# Reading a two-helix minibinder on an NAD(P)-binding domain-containing protein

W109 is the residue that catches the eye at this site: a large aromatic side chain in a loop, right beside Y110. The target is an NAD(P)-binding domain-containing protein from *Owenia fusiformis*. Around that loop lie a helix with a greasy face (M127, L128, F131, L135), a short strand (G165, L166, T167), and loops carrying N168, K169, Q188 and M189. The binder is a 64-residue minibinder, with helix 1 and helix 2 joined by a loop. All structures and outcomes below, whether gains, losses or ties, are computational estimates, not measurements.

Target sequence: MKIAVFGATGATGQSVVSQALAADHQVLALVRTPAKLKLTHDNLKVEEIDIFNVTSREPYLLGCDSVISCLGNRSVSRAPTNTYSESMKNIVKAMTESGVRKLVTMTSWYTDGIKPPGLDSGISGMMLDKFLLMLKPTLEDMTHMETYLKSLTSTIKWTCIKPPGLTNKPATGQEIKTAEGQYVEGCQMQISREDVAKFMLKIATIDDELFSDQTVAIGIEEIK

Starting binder sequence: SEELEAVIELLRMVRVMIMAVSMIPMPSEEEKTRIENRLERMDDALQERIRELRKEIEEEEEEQ

Predicted starting complex, target first:
């Protein structure tokens, strides 16, 4: 398959690209700064694009089977931000112009700013409160993107995965648990970027409509 | 035990920090990675300590 990847220079995006190439897919990496992507491969094409200032009127996703977006914040600020929502509007426009109908993207647990049960007390609970408050503009932007996707009347089949905190640990080999809503009960507050990338690639390459047109919280079960 | 509860709380604190660092853009990706790796080593160490403490508690309960 040919897979377009936005945010390919980020840690999650690099894992998506690497795993896709290892599975013999063709990858179109769409990046702001091509020099930051050090990977070379016969099936990898790197194109420079600023998704926030698209000046090309050409259908630059033409021939792609699916799109994976790993774009995230460019900065942390208390001011309103639109990184997630604005980039997604431009990605959907590019998909429509190019006839691409499969989209996988990501936000996070807790985009509604509400802590799960069991994390609402103690020092860790107080830390989580302050963290969620600091990221409120980002979480609201993630929510705006999720709402935008839910409002689509197009033929695009989208999935928005919602992971907890991301790590650089190797893939676990464990089953990735899923749930509707903001988090997965009984799962760890972290997941490796390798496991996230594996799940995103699975959704982007599978020929069924599992998880289509919905958000999906993901997690790895707590070790007991 | 008081030690087990304290170590579990420390692990939760580390996991909140892991989540925070993963969502915050930093000027240096190398520095972000160094911080993430340190937090992940702390997570591993705390998990191992929890396993040890739980084993000790089970052994004490079996002896009684």
């Amino acid at each position: 398959m040919k897979i377009a990847v936005f945010g390919a220079t980020g840690a999650t995006g690099q894992s998506v690209v690497s795993q896709a190439l290892a599975a013999d897919h063709q990858v179109l990496a769409l990046v702001r700064t091509p020099a930051k992507l050090k990977l070379t491969h016969d099936n990898l094409k790197v194109e420079e694009i600023d998704i926030f200032n698209v000046t090309s009127r050409e259908p630059y996703l033409l021939g792609c089977d699916s799109v994976i977006s790993c774009l995230g914040n460019r900065s942390v600020s208390r001011a309103p931000t639109n990184t997630y929502s604005e980039s997604m509007k431009n990605i959907v426009k590019a998909m429509t112009e190019s006839g691409v109908r499969k989209l996988v993207t990501m936000t996070s647990w807790y985009t509604d700013g509400i802590k799960p049960p069991g994390l609402d007390s103690g020092i860790s609970g107080m830390m989580l409160d302050k963290f969620l408050l600091m990221l409120k503009p980002t979480l609201e932007d993630m929510t705006h993107m999720e709402t935008y996707l839910k409002s689509l009347t197009s033929t695009i089949k989208w999935t928005c995965i919602k992971p907890p905190g991301l790590t650089n640990k190797p893939a676990t080999g464990q089953e990735i648990k899923t749930a509707e809503g903001q988090y997965v009960e009984g799962c760890q507050m972290q997941i490796s970027r390798e496991d996230v990338a594996k799940f995103m690639l699975k959704i982007a390459t599978i020929d069924d409509e599992l998880f289509s047109d919905q958000t999906v919280a993901i997690g790895i079960e707590e070790i007991k | 035990s008081e030690e087990l509860e304290a170590v579990i709380e420390l692990l939760r604190m580390v996991r909140v920090m892991i989540m925070a660092v993963s969502m915050i853009p930093m000027p240096s990706e190398e520095e972000k990675t160094r911080i993430e790796n340190r937090l992940e080593r702390m997570d591993d160490a705390l998990q191992e300590r929890i396993r040890e403490l739980r084993k000790e508690i089970e052994e004490e309960e079996e002896e009684q």

## The S124 end of helix 1 and the K169 side of helix 2

The first mutant combined two changes, E9D on helix 1 and E40R on helix 2, and it was far less likely to bind, by the model. In the starting design, binder E9 hydrogen-bonded to target S124 and to the backbone of I123 and S124. Binder E40 lay against T167, N168 and K169 and hydrogen-bonded to the N168 backbone. With both changes in, the model could no longer place the binder with confidence. R40 would bring positive charge towards K169, which may have hurt, but E9D came along with it and the two effects can't be separated. The starting design remained the running best.

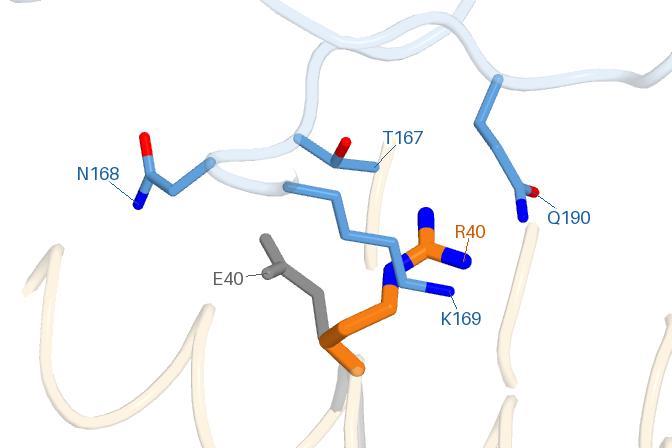
Close-up of E40R, laid onto the earlier design's pose, with the old side chain in gray, the new one in orange and target residues T167, N168, K169 and Q190 in blue. In every panel, a dashed line is a polar contact in that particular model; some don't hold up in repeat predictions, and the text doesn't count them.

Next came R12I on helix 1 together with E40D on helix 2, and this mutant outperformed the starting design in silico. R12 had rested on target L119; I12 touched both L119 and S124. D40 kept the hydrogen bond to the N168 backbone and its contact with T167 and K169, although it no longer lay against N168 itself. Elsewhere, binder I18 picked up contacts with G165 and T167. Aspartate preserved the negative charge near K169, which probably helped that contact survive, but the gain belongs to the pair. Both I12 and D40 were carried forward.

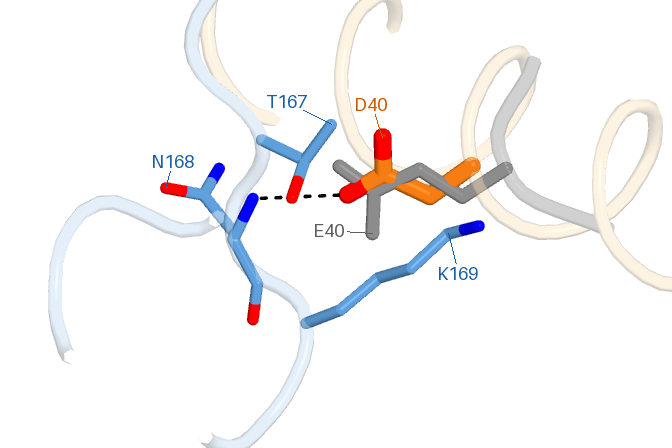
Close-up of E40D with target residues T167, N168 and K169.

## The connecting loop and the strand-facing positions

M26R, in the loop between the helices, underperformed the running best in silico. M26 had made only slight contact with target V76, and R26 found no steady partner at all. Binder R15 even gained a hydrogen bond to Q190. The contacts therefore don't really account for the drop, and M26 was kept.

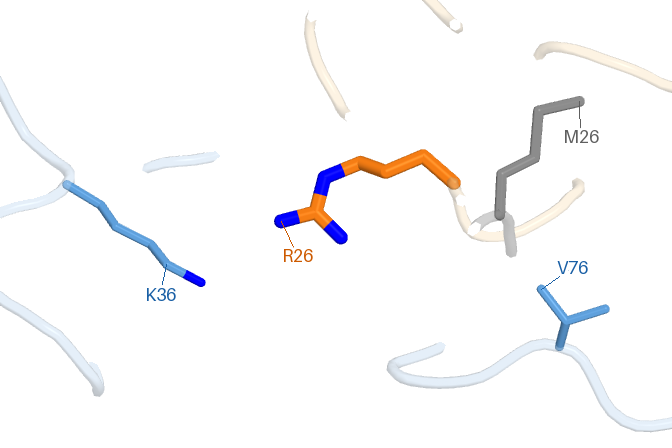
Close-up of M26R with target residues K36 and V76.

D40L, tested alone, left predicted binding much reduced. D40 had been touching T167 and K169 and hydrogen-bonding to the N168 backbone; with L40 the model lost its confident placement of the binder. Leucine's side chain has neither charge nor a polar group to offer a lysine-bearing loop, which is the likely reason. D40 stayed.

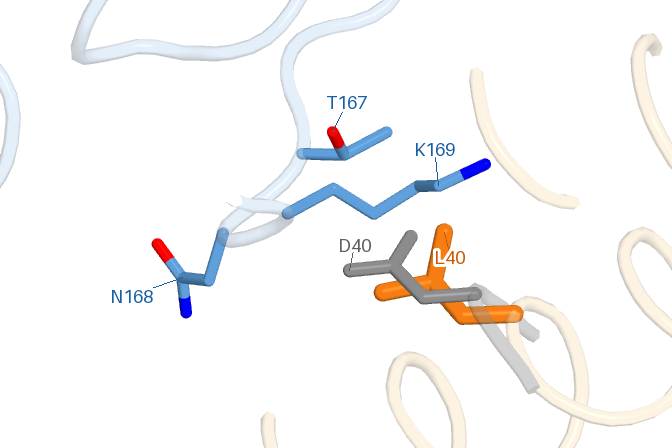
Close-up of D40L with target residues T167, N168 and K169.

Then I18L on helix 1 and Q47S on helix 2 were made together, and the double mutant was far less likely to bind, by the model. I18 had been in contact with G165 and T167, while Q47 only grazed K169 and Q190. No dependable pose survived, so there were no new contacts to compare. I18 had the more substantial contacts beforehand, but that doesn't prove I18L was the culprit. Neither change was kept.

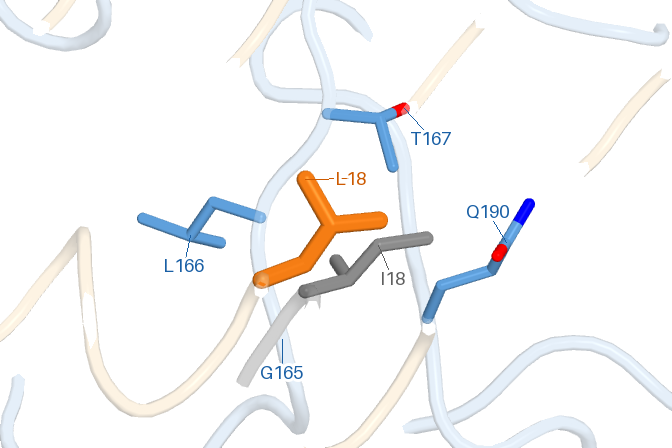
Close-up of I18L with target residues G165, L166, T167 and Q190.

## Position 15, facing Q188, M189 and Q190

R15K, on helix 1, gave reduced predicted binding. R15 had lain across Q188, M189 and Q190 and formed a salt bridge with target E222. K15 kept only M189 from that set of packing contacts, added a hydrogen bond to Q190, and lost the salt bridge. Keeping the positive charge evidently wasn't enough to keep the contacts, and the running best held on to R15.

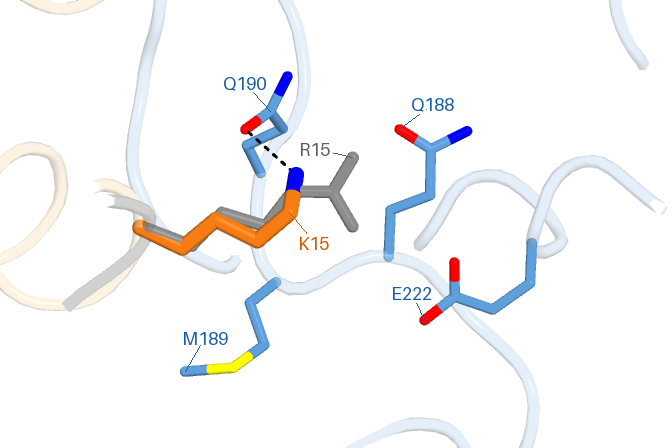
Close-up of R15K with target residues Q188, M189, Q190 and E222.

R15Q changed the same residue, and here predicted binding was improved over the running best. Q15 also gave up the salt bridge with E222, but it hydrogen-bonded to Q188 and to the M189 backbone while still resting on M189 and Q190. Nearby, V16 reached M189, I18 reached Q190 and M19 reached W109. A neutral, polar side chain seems a good match for this stretch of two glutamines and a methionine, whereas lysine had managed just one hydrogen bond there. Q15 was carried forward alongside I12 and D40.

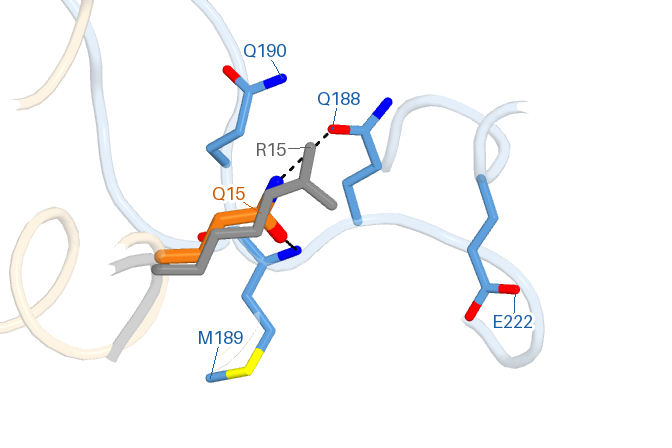
Close-up of R15Q with target residues Q188, M189, Q190 and E222.

## The greasy face of helix 1

M23Q, near the end of helix 1, left predicted binding essentially unchanged. M23 had sat against S108, L135 and M142. Q23 touched F131 and L135 instead, and its own backbone hydrogen-bonded to N73, while M19 lost its contact with W109. The new polar contact may have offset the lost greasy ones. With no gain to show, the change was dropped and M23 stayed.

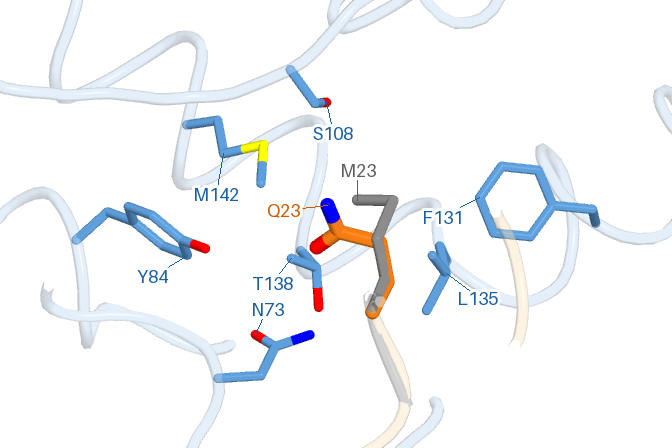
Close-up of M23Q with target residues N73, Y84, S108, F131, L135, T138 and M142.

M13F, further back on the same helix, was about level with the running best in silico. M13 had nestled against I123, S124 and M127. F13 held on to I123 and M127, and its backbone hydrogen-bonded to S124. Both side chains are large and hydrophobic, which probably explains why the swap cost so little. M13 was retained.

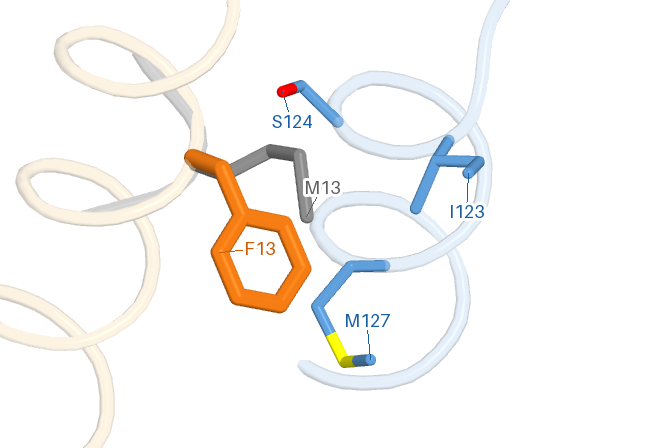
Close-up of M13F with target residues I123, S124 and M127.

## K169 again, and the helix 1 turn into the loop

D43H, on helix 2, was far less likely to bind than the running best, by the model. D43 had formed a salt bridge with target K169. H43 merely brushed K169 and Q190, and the disruption reached Q15, which lost its hydrogen bonds to Q188 and the M189 backbone as well as its contact with Q190. Losing a negative charge opposite a lysine is the likeliest root of the trouble. D43 stayed.

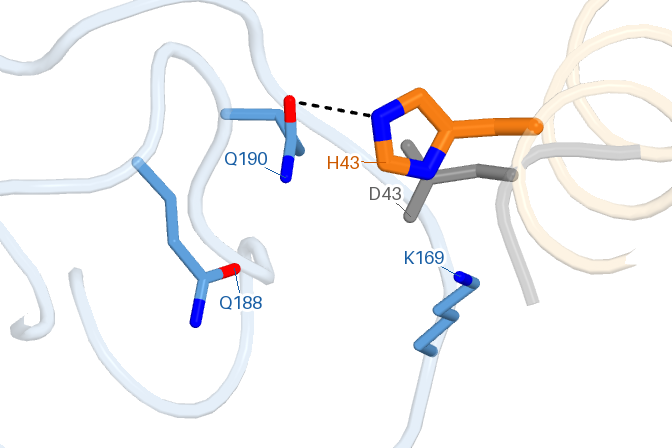
Close-up of D43H with target residues K169, Q188 and Q190.

A20G on helix 1 and P25E in the loop were tried as a pair, and the mutant performed about level with the running best in silico. A20 had sat against F131; G20 only skimmed F131 and L135. P25 had touched R74, S75 and V76, and E25 touched N73, R74 and S75. I24 lost its contact with M134. The contacts at position 25 were largely preserved, which fits a neutral result, though one change could have masked the other. Neither was adopted.

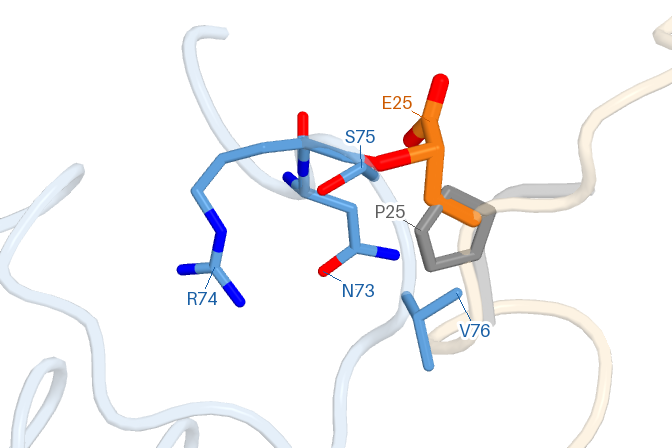
Close-up of P25E with target residues N73, R74, S75 and V76.

M19I and S22K, both on helix 1, also came together, and predicted binding was drastically reduced. M19 had been in contact with W109, Y110 and G165. S22 had rested on L166 and hydrogen-bonded to its backbone. The model could not settle on a reliable pose for the double mutant. Lysine is much longer than serine and charged, so S22K may have been hard to fit, but M19I can't be cleared. M19 and S22 both stayed.

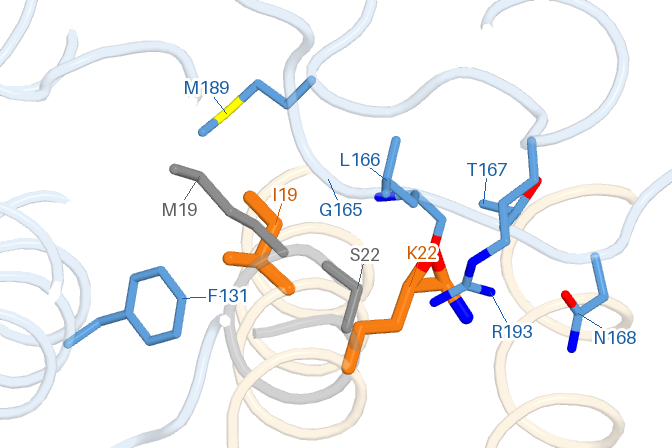
Close-up of S22K and M19I with target residues F131, G165, L166, T167, N168, M189 and R193.

## Where helix 2 meets Q188 and I223, and S22 once more

Q47R, on helix 2, underperformed the running best in silico. Q47 had hydrogen-bonded to Q188 and touched I223. R47 gained a salt bridge with E222 and still leaned on Q188, but it put a positive charge close to K169. Q15 lost its hydrogen bond to Q188 and its contact with Q190, and V16 lost M189. Repulsion from K169 may have outweighed the new salt bridge. Q47 was kept.

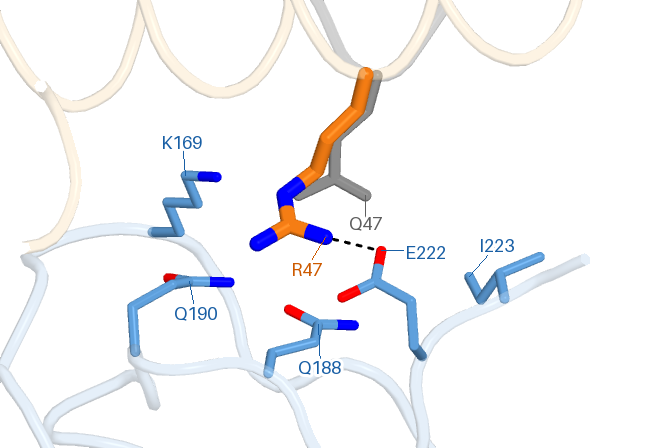
Close-up of Q47R with target residues K169, Q188, Q190, E222 and I223.

I12E on helix 1 and R54Y on helix 2 formed the next pair, and predicted binding was roughly unchanged. I12 had touched S124; E12 hydrogen-bonded to it. R54 had hydrogen-bonded to the I223 backbone; Y54 lay against I223 and K224. Each position exchanged one kind of contact for another, which is consistent with a tie, although opposing effects could be hidden. The running best still carried I12 and R54.

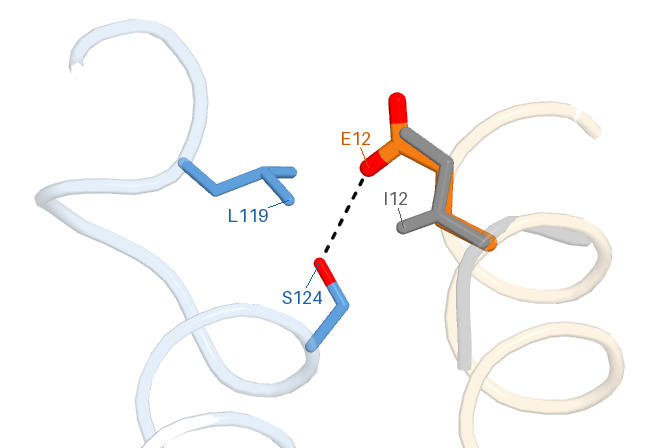
Close-up of I12E with target residues L119 and S124.

S22D, on helix 1, was less likely to bind, by the model. S22 had rested on L166 and hydrogen-bonded to its backbone. D22 gave that up for a salt bridge with R193. E9 gained contacts with G122 and S124, and I12 regained L119, but I18 lost Q190, M19 lost W109 and M23 lost S108. The new charge pair apparently didn't make up for the contacts lost along helix 1. S22 remained.

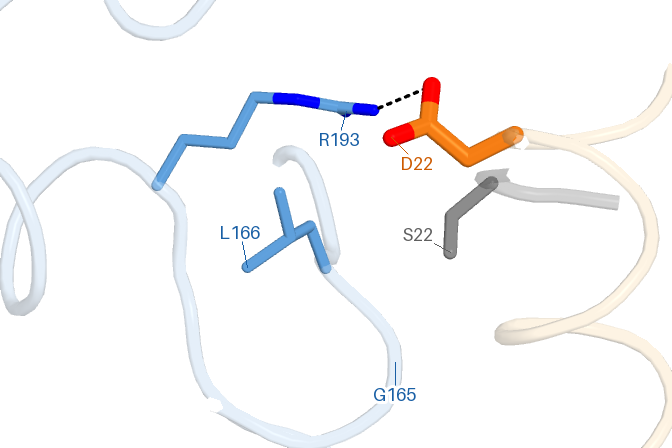
Close-up of S22D with target residues G165, L166 and R193.

The overall best was therefore the starting design with R12I, R15Q and E40D, and it was predicted to bind far better than the start.

Best binder sequence: SEELEAVIELLIMVQVMIMAVSMIPMPSEEEKTRIENRLDRMDDALQERIRELRKEIEEEEEEQ

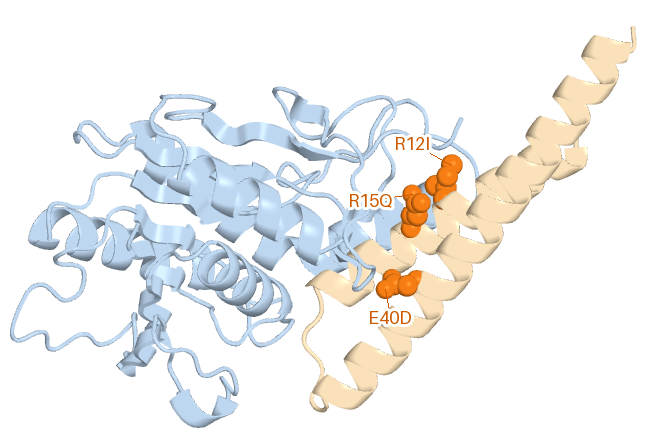
The whole final complex, with the target in pale blue, the binder in pale orange, and the side chains that differ from the start as orange spheres.

## What this target wants from a binder

The predictions favored negative charge on helix 2 facing K169. At position 43 they preferred aspartate strongly over histidine. Position 40 called for an acid that could also reach the N168 backbone: leucine fared far worse alone, and arginine did so alongside E9D. Whether aspartate truly beats glutamate at 40 was never isolated. Extra positive charge near K169 looked best avoided, as Q47R suggested.

Position 15 favored glutamine, neutral and able to hydrogen-bond with Q188 and the M189 backbone, over either arginine or lysine. The salt bridge with E222 proved dispensable there, and gaining one from position 47 didn't rescue that mutant.

At position 22, the small, polar serine beside L166 was the preferred choice. Aspartate was worse by itself, and lysine did much worse in company with M19I.

The greasy face of helix 1 was more forgiving in places. Position 13 accepted methionine or phenylalanine, and position 23 accepted methionine or glutamine. I18 and M19 had good contacts, but each was changed only as part of a pair that scored poorly, so keeping them is a cautious choice rather than a proven need. Positions 12, 20, 25 and 54 looked tolerant, again only from paired changes. M26 was better left alone, for reasons the contacts didn't reveal.